Side-chain replacements in a minibinder against Mycoplasma mobile adenylate kinase

The surface covered by this binder was a patch of Mycoplasma mobile adenylate kinase formed by neighboring helices and a charged loop. The 94-residue minibinder lay across it using its first two helices.

Target sequence: MIRNLIFLGAPGSGKGSTALEISTKYDIEHISTGEIFRNEIKNKTPLGLKVAEIVNDGKYVPDELTNQIVLKKLKELKQENKKFILDGYPRTLNQAMFLSSVLDEKILAVLLEVPTNLIIERLSFRRICPICKSIYHLKYNPSKKGEFCENHLENLTKIEARQDDSEESIKKRLKIYNEETKPMIDYYKKNQSLVVINSEESVKKVASLVIKKVFND

Starting binder: QSSGHSSHKNVFRFIEAANGVKDLKREVDEAIAGRSARFKDAVDDLFYEFRLSLFYFFMANNDDEDELKRMFDGFYAALGTTLETYGKLDELEQ

Computed backbone of the complex, before any changes:
């Protein structure tokens, strides 16, 4: 039985890829917070214009505004009788409690766990083409052209590590993630609305495990 | 207060209240499943507004248990009135 989900997970946990894999096979919409904001800004809605102003001022979007934008999207999906996977929201305890206040049913949070050493491996070996943005991994998905992007026949383009994918930067990002996400994990655990999934395997295997655990008939 | 953080106590109080309201909503929805869309919408709106009231009460770190009790008493009265009013409206249209 398809149901509404929240995906939680550290950088490098495969959260977005797993959500996309499930949404391509099941009638469930993958909702990325970035996509929602981008669409509101693109469509020049009152909320989108306010978000753009705040971001242009170098400020974080306050929870009240984020909650309103997400609520608008969830109302649209309810009218269409569509289920969803939320990715990137909630990010704060305020947002988690607000979401619970506007949903008729308990929502299930799926925490994708990966050991720290594997997260470091996944991110530090990641390489990205600066032109076409294709993503490679030196171990799991290397470029067939070695140091170069596969998509540029006329001009060889070196694939690059992201500046923030060093081991030290990854550990700092993990510390921030743990500080920001732990209250939400505790919230969903206390509400008996948390399942934990080992996300060490491939995206397809992890997606199958999620489906078996949360979509059981 | 810092952004996004609440006391442990308010989290438990909110969870208990929110779950109770959702359990009641499920029971009411089952009882009115055969009723008009306007009836169902009126019930949905009442529950939605009350759940928002609970969210704001607890996010304000409000410890006033007498106010919380008054909020619930008012909600139960409004629910009773809503069920009676729309039940009668459905009967008149038959």
């Amino acid at each position: 039985m398809i149901r509404n989900l929240i995906f939680l997970g550290a950088p490098g946990s495969g959260k977005g890829s797993t959500a996309l894999e499930i949404s391509t096979k099941y009638d469930i919409e993958h909702i990325s917070t970035g996509e929602i904001f981008r669409n509101e800004i693109k469509n020049k809605t009152p909320l989108g214009l306010k978000v753009a102003e705040i971001v242009n001022d170098g400020k974080y979007v306050p929870d009240e505004l984020t909650n309103q934008i997400v609520l608008k999207k969830l109302k649209e999906l309810k009218q269409e009788n569509k289920k969803f996977i939320l990715d990137g929201y909630p990010r704060t305890l305020n947002q988690a409690m607000f979401l619970s206040s506007v949903l008729d049913e308990k929502i299930l949070a799926v925490l994708l766990e990966v050991p720290t050493n594997l997260i470091i491996e996944r991110l530090s070996f990641r390489r990205i083409c600066p032109i076409c943005k294709s993503i490679y991994h030196l171990k799991y998905n290397p470029s067939k052209k070695g140091e170069f992007c596969e998509n540029h026949l006329e001009n060889l383009t070196k694939i690059e590590a992201r500046q923030d994918d060093s081991e030290e930067s990854i550990k700092k990002r993990l510390k921030i993630y743990n500080e920001e996400t732990k209250p939400m994990i505790d919230y969903y655990k206390k509400n008996q609305s948390l399942v934990v999934i080992n996300s060490e395997e491939s995206v397809k295997k992890v997606a199958s495990l999620v489906i078996k655990k949360v979509f059981n008939d | 207060q810092s952004s996004g953080h609440s006391s442990h106590k308010n989290v438990f109080r909110f969870i208990e209240a929110a779950n109770g309201v959702k359990d009641l909503k499920r029971e009411v929805d089952e009882a009115i499943a055969g009723r008009s869309a306007r009836f169902k919408d009126a019930v949905d709106d009442l529950f939605y507004e009350f759940r928002l009231s609970l969210f704001y009460f607890f996010m304000a770190n409000n410890d006033d248990e007498d106010e919380l009790k008054r909020m619930f008493d008012g909600f139960y009265a409004a629910l009773g009135t809503t069920l009676e009013t729309y039940g009668k409206l459905d009967e008149l249209e038959q």

All structures and effects on binding were computed, and none was measured. Each candidate was made from the baseline, meaning the best design up to that point, and compared with it. Target residues are labeled as such, and all others belong to the binder.

1. F14E with F55L scored far below the starting design, which remained the baseline. Phe14 on helix 1 and Phe55 on helix 2 had both rested against target Met97 and Ser101. The candidate had no reliable docked position. Adding a charge and removing both rings probably spoiled a shared nonpolar contact, though the two effects were not separated.

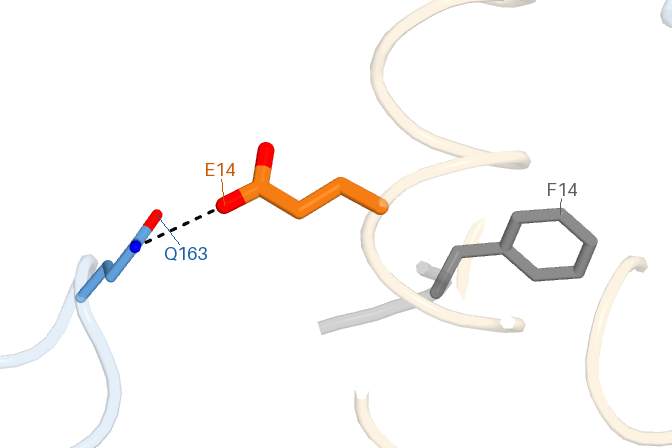
F14E with target Gln163, the old binder overlaid on the new pose, showing the old side chain in gray, the new in orange and the target in blue. Dashes in these pictures mark polar contacts in a single prediction; the text follows the consensus of the predictions, so the two can differ.

2. G4M, H8D and N19W together were strongly disfavored by the calculation. On helix 1, His8 had hydrogen-bonded to target Lys190 and Asn19 to target Asn191, while Gly4 sat in a loop without a steady partner. No convincing complex emerged. Tryptophan may have been too bulky for a small polar site, but any of the three could have contributed.

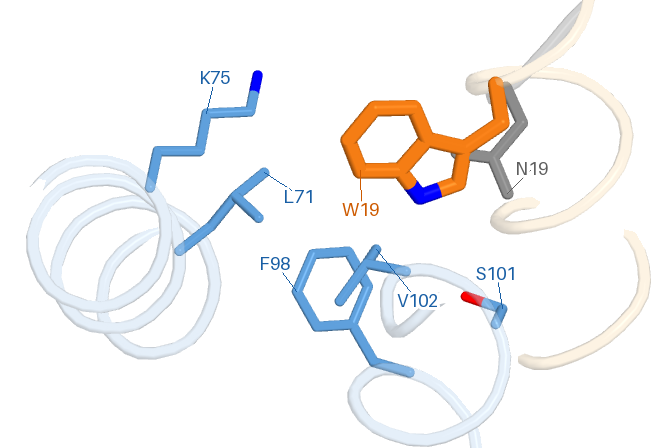
N19W, with the old binder overlaid on the new pose, and target Leu71, Lys75, Phe98, Ser101 and Val102.

3. R51N was expected to hurt binding. From helix 2, Arg51 had hydrogen-bonded to the backbone of target Ser101 and formed a salt bridge with target Asp104. The new pose was uncertain, but a short, neutral asparagine presumably could not do both jobs.

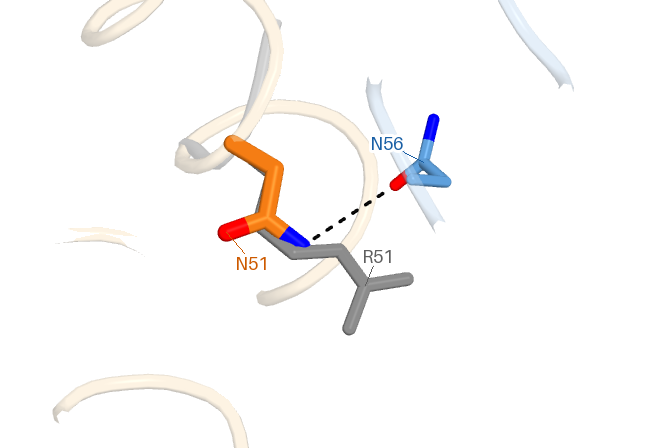
R51N and target Asn56, with the old binder superposed on the new pose.

4. K22Q scored above the baseline and was kept. Lys22, on helix 1, had bonded to the backbone of target Ser100 and leaned on target Asp104. Gln22 bonded to the backbone of target Asp104 instead. An amide can both donate and accept hydrogen bonds, which may suit an exposed loop. The gain came despite lost contacts, including the salt bridge from Lys25 to target Asp104.

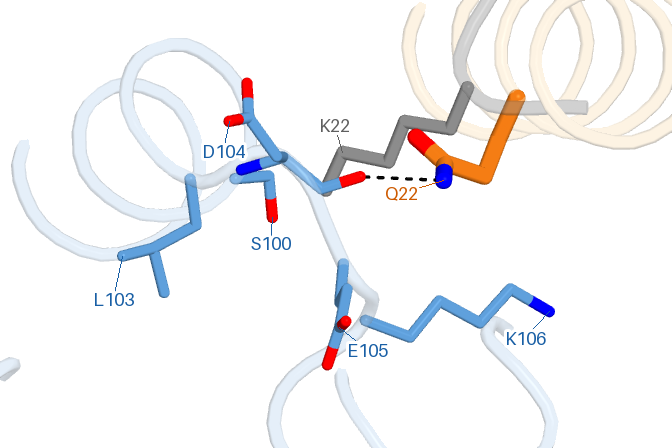
K22Q beside target Ser100 and the loop from Leu103 to Lys106.

5. Y48L plus K88E was favored by the calculation, and both were carried forward. Leu48 on helix 2 touched target Val102 just as tyrosine had, and a compact aliphatic group may have fitted there better. Position 88, on helix 3, had no steady contact before or after. Gln22 also gained bonds to the backbone of target Ser100 and Leu103, but neither replacement could be credited alone.

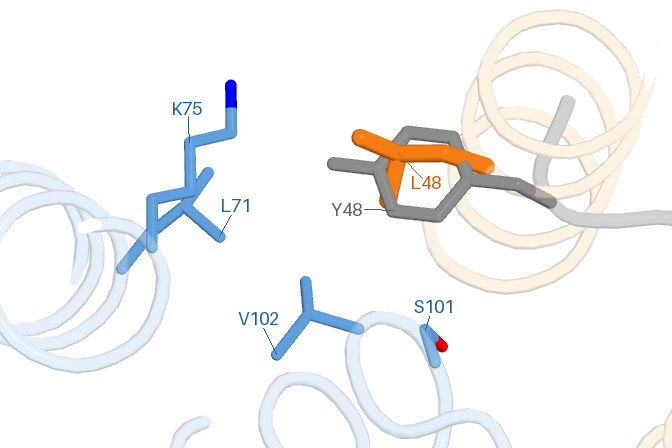
Y48L among target Leu71, Lys75, Ser101 and Val102.

6. The pair F55T and M59Y scored far below the new baseline. Phe55 had covered target Asn94, Met97 and Phe98, whereas threonine kept only the methionine and added a hydrogen bond to target Ser101. Tyr59 retained the partners of Met59, target Asn94 and Met97. Lost aromatic packing therefore seemed the likelier cause.

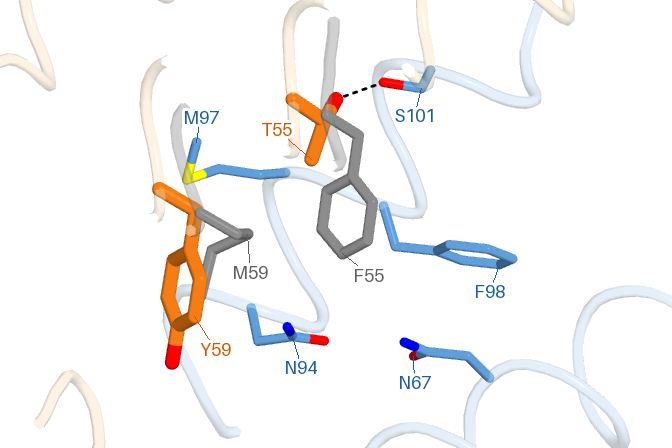
F55T and M59Y with target Asn94, Met97, Phe98 and Ser101.

7. On its own, F55V was heavily disfavored. Valine reached target Met97 but not target Asn94 or Phe98, and the backbone bonds of Gln22 rearranged. Being hydrophobic was apparently insufficient here without the reach and broad face of the ring.

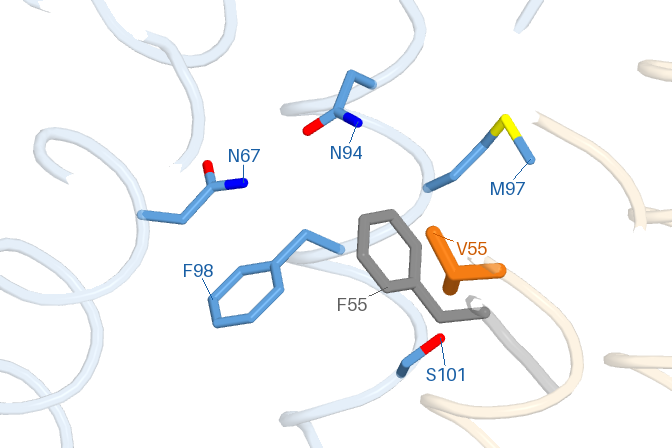
F55V facing target Asn94, Met97 and Phe98.

8. R51H was expected to hurt badly. The modelled complex became unreliable, leaving no new contacts to interpret. Histidine is shorter than arginine and mostly uncharged, so it was probably a poor stand-in between the target's Ser101 backbone and Asp104 carboxylate.

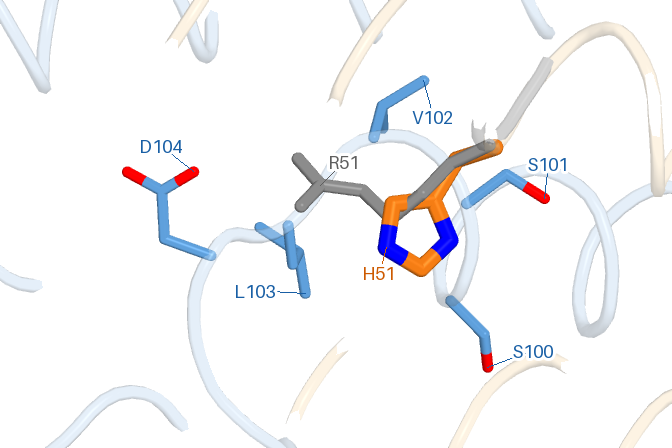
R51H alongside target residues Ser100 through Asp104.

9. Combining N19Q with R51Q gave a candidate that scored far below the baseline. It had no dependable pose. Glutamine lengthened the side chain that had bonded to target Asn191 and removed the charge that had paired with target Asp104. The earlier Arg51 replacements made the latter a plausible cause, leaving the effect of N19Q unknown.

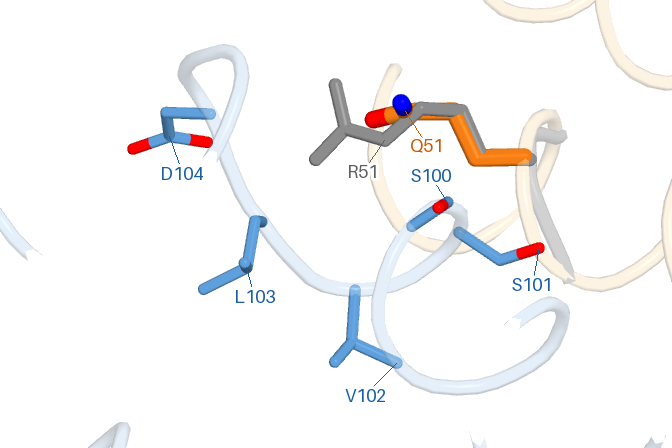
R51Q with the target stretch from Ser100 to Asp104.

10. I15L, N19Y and M59L were strongly disfavored as a set. Ile15 had nestled against target Tyr187, Lys190 and Asn191, beside the hydrogen bond from Asn19, and Met59 had lain on target Asn94 and Met97. Changes of shape at both sites may have disturbed the fit, but without a trustworthy pose the cause stayed unresolved.

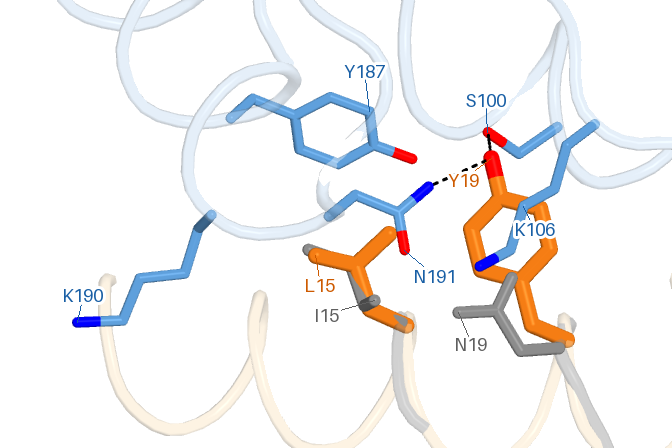
N19Y and I15L with target Tyr187, Lys190 and Asn191.

11. With Q22K, K25N and D44N, the design scored slightly below the baseline. Lys22 still bonded to the backbone of target Ser100 and Leu103 but lost the glutamine's hold on target Glu105. Neither asparagine found a steady partner, so the salt bridges from Lys25 to target Asp104 and from Asp44 to target Lys78 disappeared, as did that of Arg51. Relieving repulsion between Asp44 and target Asp104 may have softened the cost.

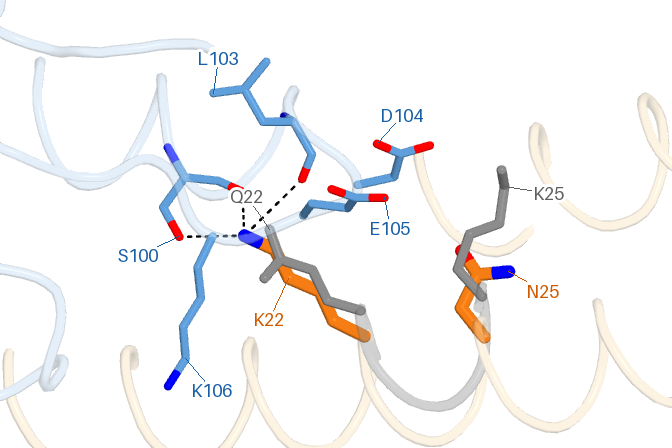
Q22K and K25N beside target Ser100, Leu103, Asp104 and Glu105.

12. N10S and A37K left the prediction essentially unchanged and were not kept. Position 10 on helix 1 had no lasting contact in either form, and Lys37 on helix 2 only grazed target Gln79, consistent with both lying outside the main interface.

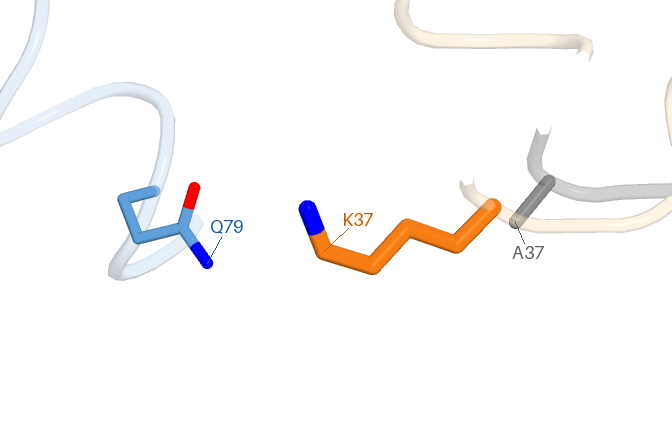
A37K and target Gln79.

13. R51L together with F55W was expected to hurt greatly. Leucine could supply neither the arginine's hydrogen bond nor its salt bridge, and tryptophan put a larger ring where phenylalanine had fitted against target Met97 and Phe98. The binder could not be placed with confidence, so whether tryptophan alone would be tolerated remained open.

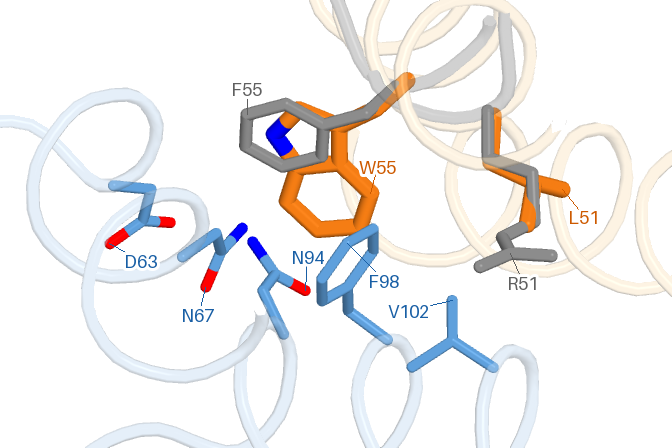
F55W and R51L, with the old binder overlaid on the new pose, and target Asp63, Asn67, Asn94, Phe98 and Val102.

14. S2N with Q22R scored about level with the baseline, which stayed. Loop position 2 had no steady partner either way. Arg22 bonded to the backbone of target Ser100 and Asp104 and lay against target Glu105 and Lys106. Positive charge thus seemed acceptable at position 22, and contact farther along the loop may have been what lysine lacked.

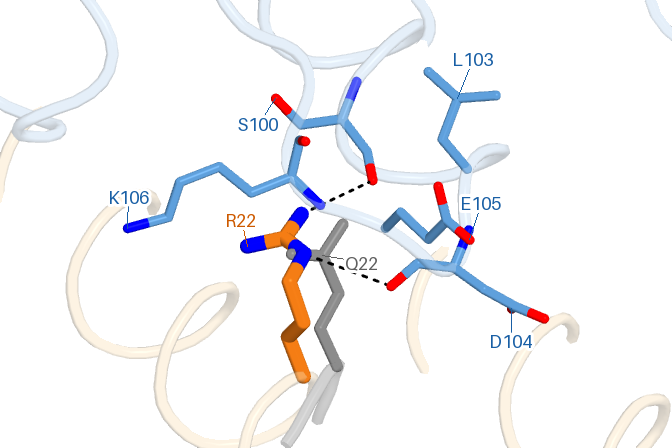
Q22R with target Ser100 and Leu103 through Lys106.

15. H8E, A18I and A37K were strongly favored by the calculation, and all three entered the baseline. His8 had no steady contact by this stage, whereas Glu8 packed against target Lys190 and formed a salt bridge with it. On the same helix, Ile18 reached target Ser100 and Ser101, which alanine had not. Lys37 again merely brushed target Gln79. The charge pair and added packing were the likely contributors, in unknown proportions.

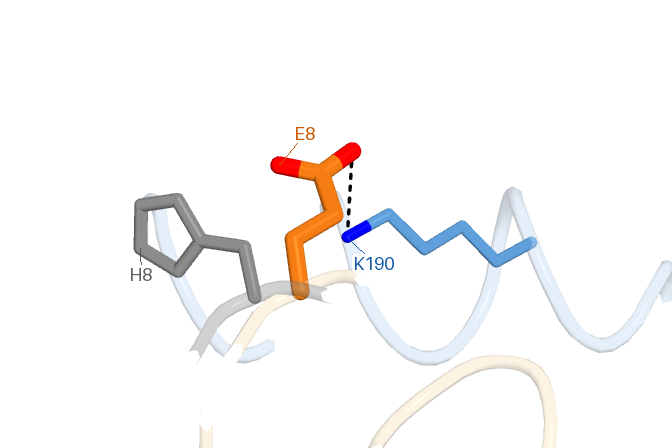
H8E and target Lys190.

16. The combination of V11L, F14I and Q22H scored below this baseline. Leu11 added target Met97 to the valine's contact with target Tyr187, and His22 preserved most of the glutamine's loop bonds. Ile14, however, kept only target Met97, giving up target Ser100 and Ser101. Glu8, Phe12 and Ile15 also stopped packing against target Lys190, suggesting that helix 1 sat less snugly.

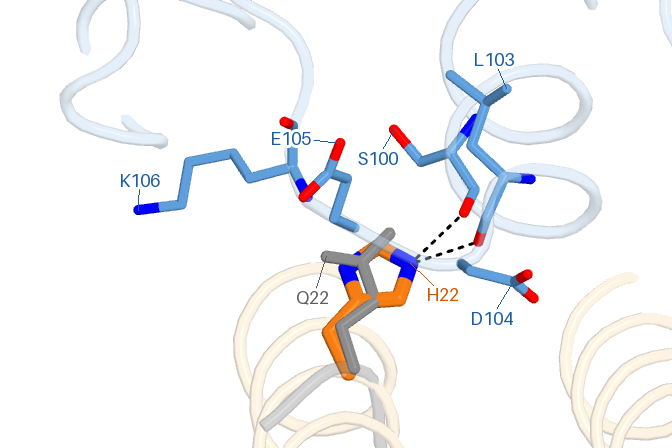
Q22H with target Ser100, Leu103, Asp104, Glu105 and Lys106.

17. F12N with Q22H was expected to neither help nor hurt, and the baseline stood. Asn12 scarcely reached target Lys190, where phenylalanine had packed. His22 again bonded to the backbone of target Ser100, Leu103 and Lys106. Its tolerance here pointed toward F14I or V11L as the trouble in the previous candidate.

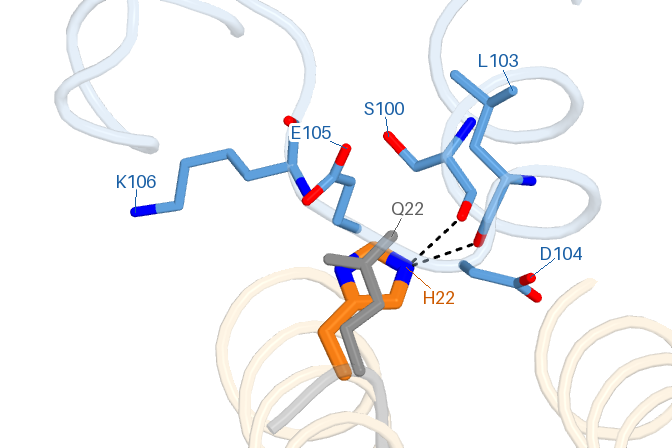
Q22H beside target Ser100 and the Leu103 to Lys106 loop.

18. F12D and I15Q scored about the same as the baseline and were not adopted. Asp12 traded ring packing for a salt bridge with target Lys190, while Glu8 lost its own. Gln15 gave up the isoleucine's contact with that lysine but stayed against target Tyr187 and Asn191, hydrogen-bonding to the tyrosine. The new polar contacts may have roughly repaid the losses.

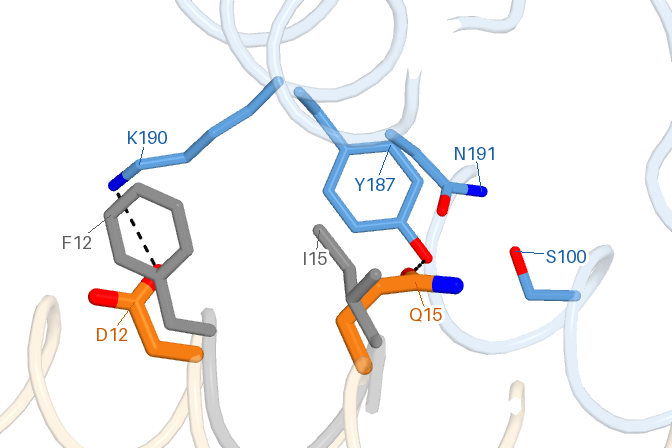
I15Q and F12D with target Ser100, Tyr187, Lys190 and Asn191.

19. S6P, F12N and Y56T were neither favored nor disfavored, leaving the baseline in place. Pro6 gave the binder's N-terminal loop a contact with target Met97, while Asn12 again largely let go of target Lys190. Position 56 on helix 2 had no steady partner with either side chain. These changes appeared peripheral.

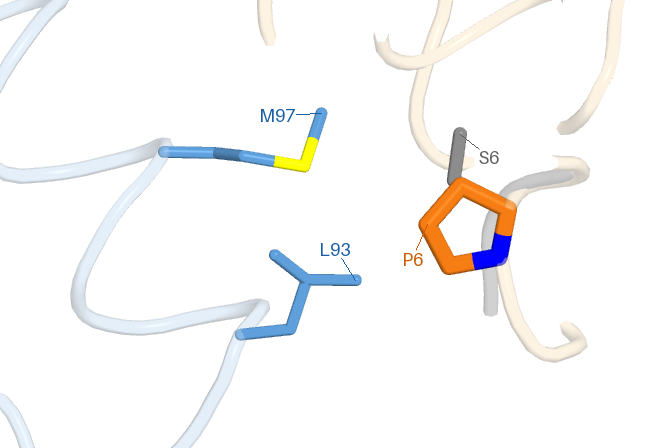
S6P with target Leu93 and Met97.

The best design overall was candidate 15, which carried H8E, A18I, K22Q, A37K, Y48L and K88E. It scored far above the start, and its interface was predicted with confidence.

Final binder: QSSGHSSEKNVFRFIEAINGVQDLKREVDEAIAGRSKRFKDAVDDLFLEFRLSLFYFFMANNDDEDELKRMFDGFYAALGTTLETYGELDELEQ

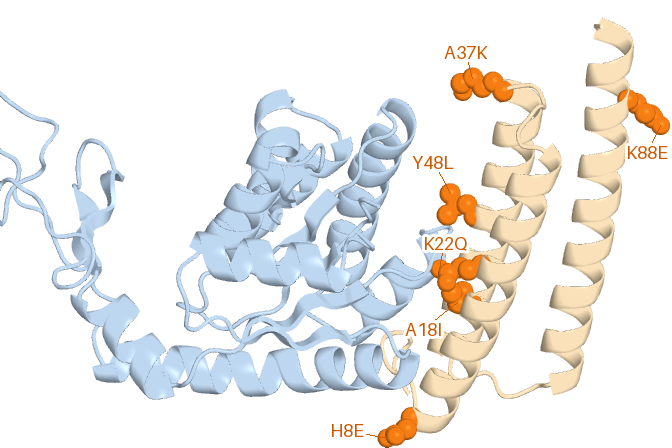
The whole final complex, with the target in pale blue, the binder in pale orange and side chains that differ from the start as orange spheres.

For this target, the predictions favored a nonpolar center flanked by well-placed polar groups. The clearest preferences were on helix 2: a phenylalanine at position 55 over target Met97 and Phe98, and an arginine at 51 linking the target's Ser101 backbone to its Asp104. Leu48 against target Val102, and Phe14 and Ile18 against target Ser100 and Ser101, extended the favored packing, although their evidence came from combined replacements.

At the edges, the calculation preferred a hydrogen-bonding side chain at position 22 that reached along the target loop. Glutamine scored above lysine, and arginine and histidine looked comparable to glutamine. An acidic partner for target Lys190 appeared useful, from position 8 or perhaps 12, and positions 12 and 15 accepted polar residues. The changes to avoid were shorter, neutral residues at 51 and small ones at 55. Every candidate that replaced Phe14, Asn19 or Met59 was also disfavored, always alongside other replacements, so retaining those three was the cautious reading of the predictions.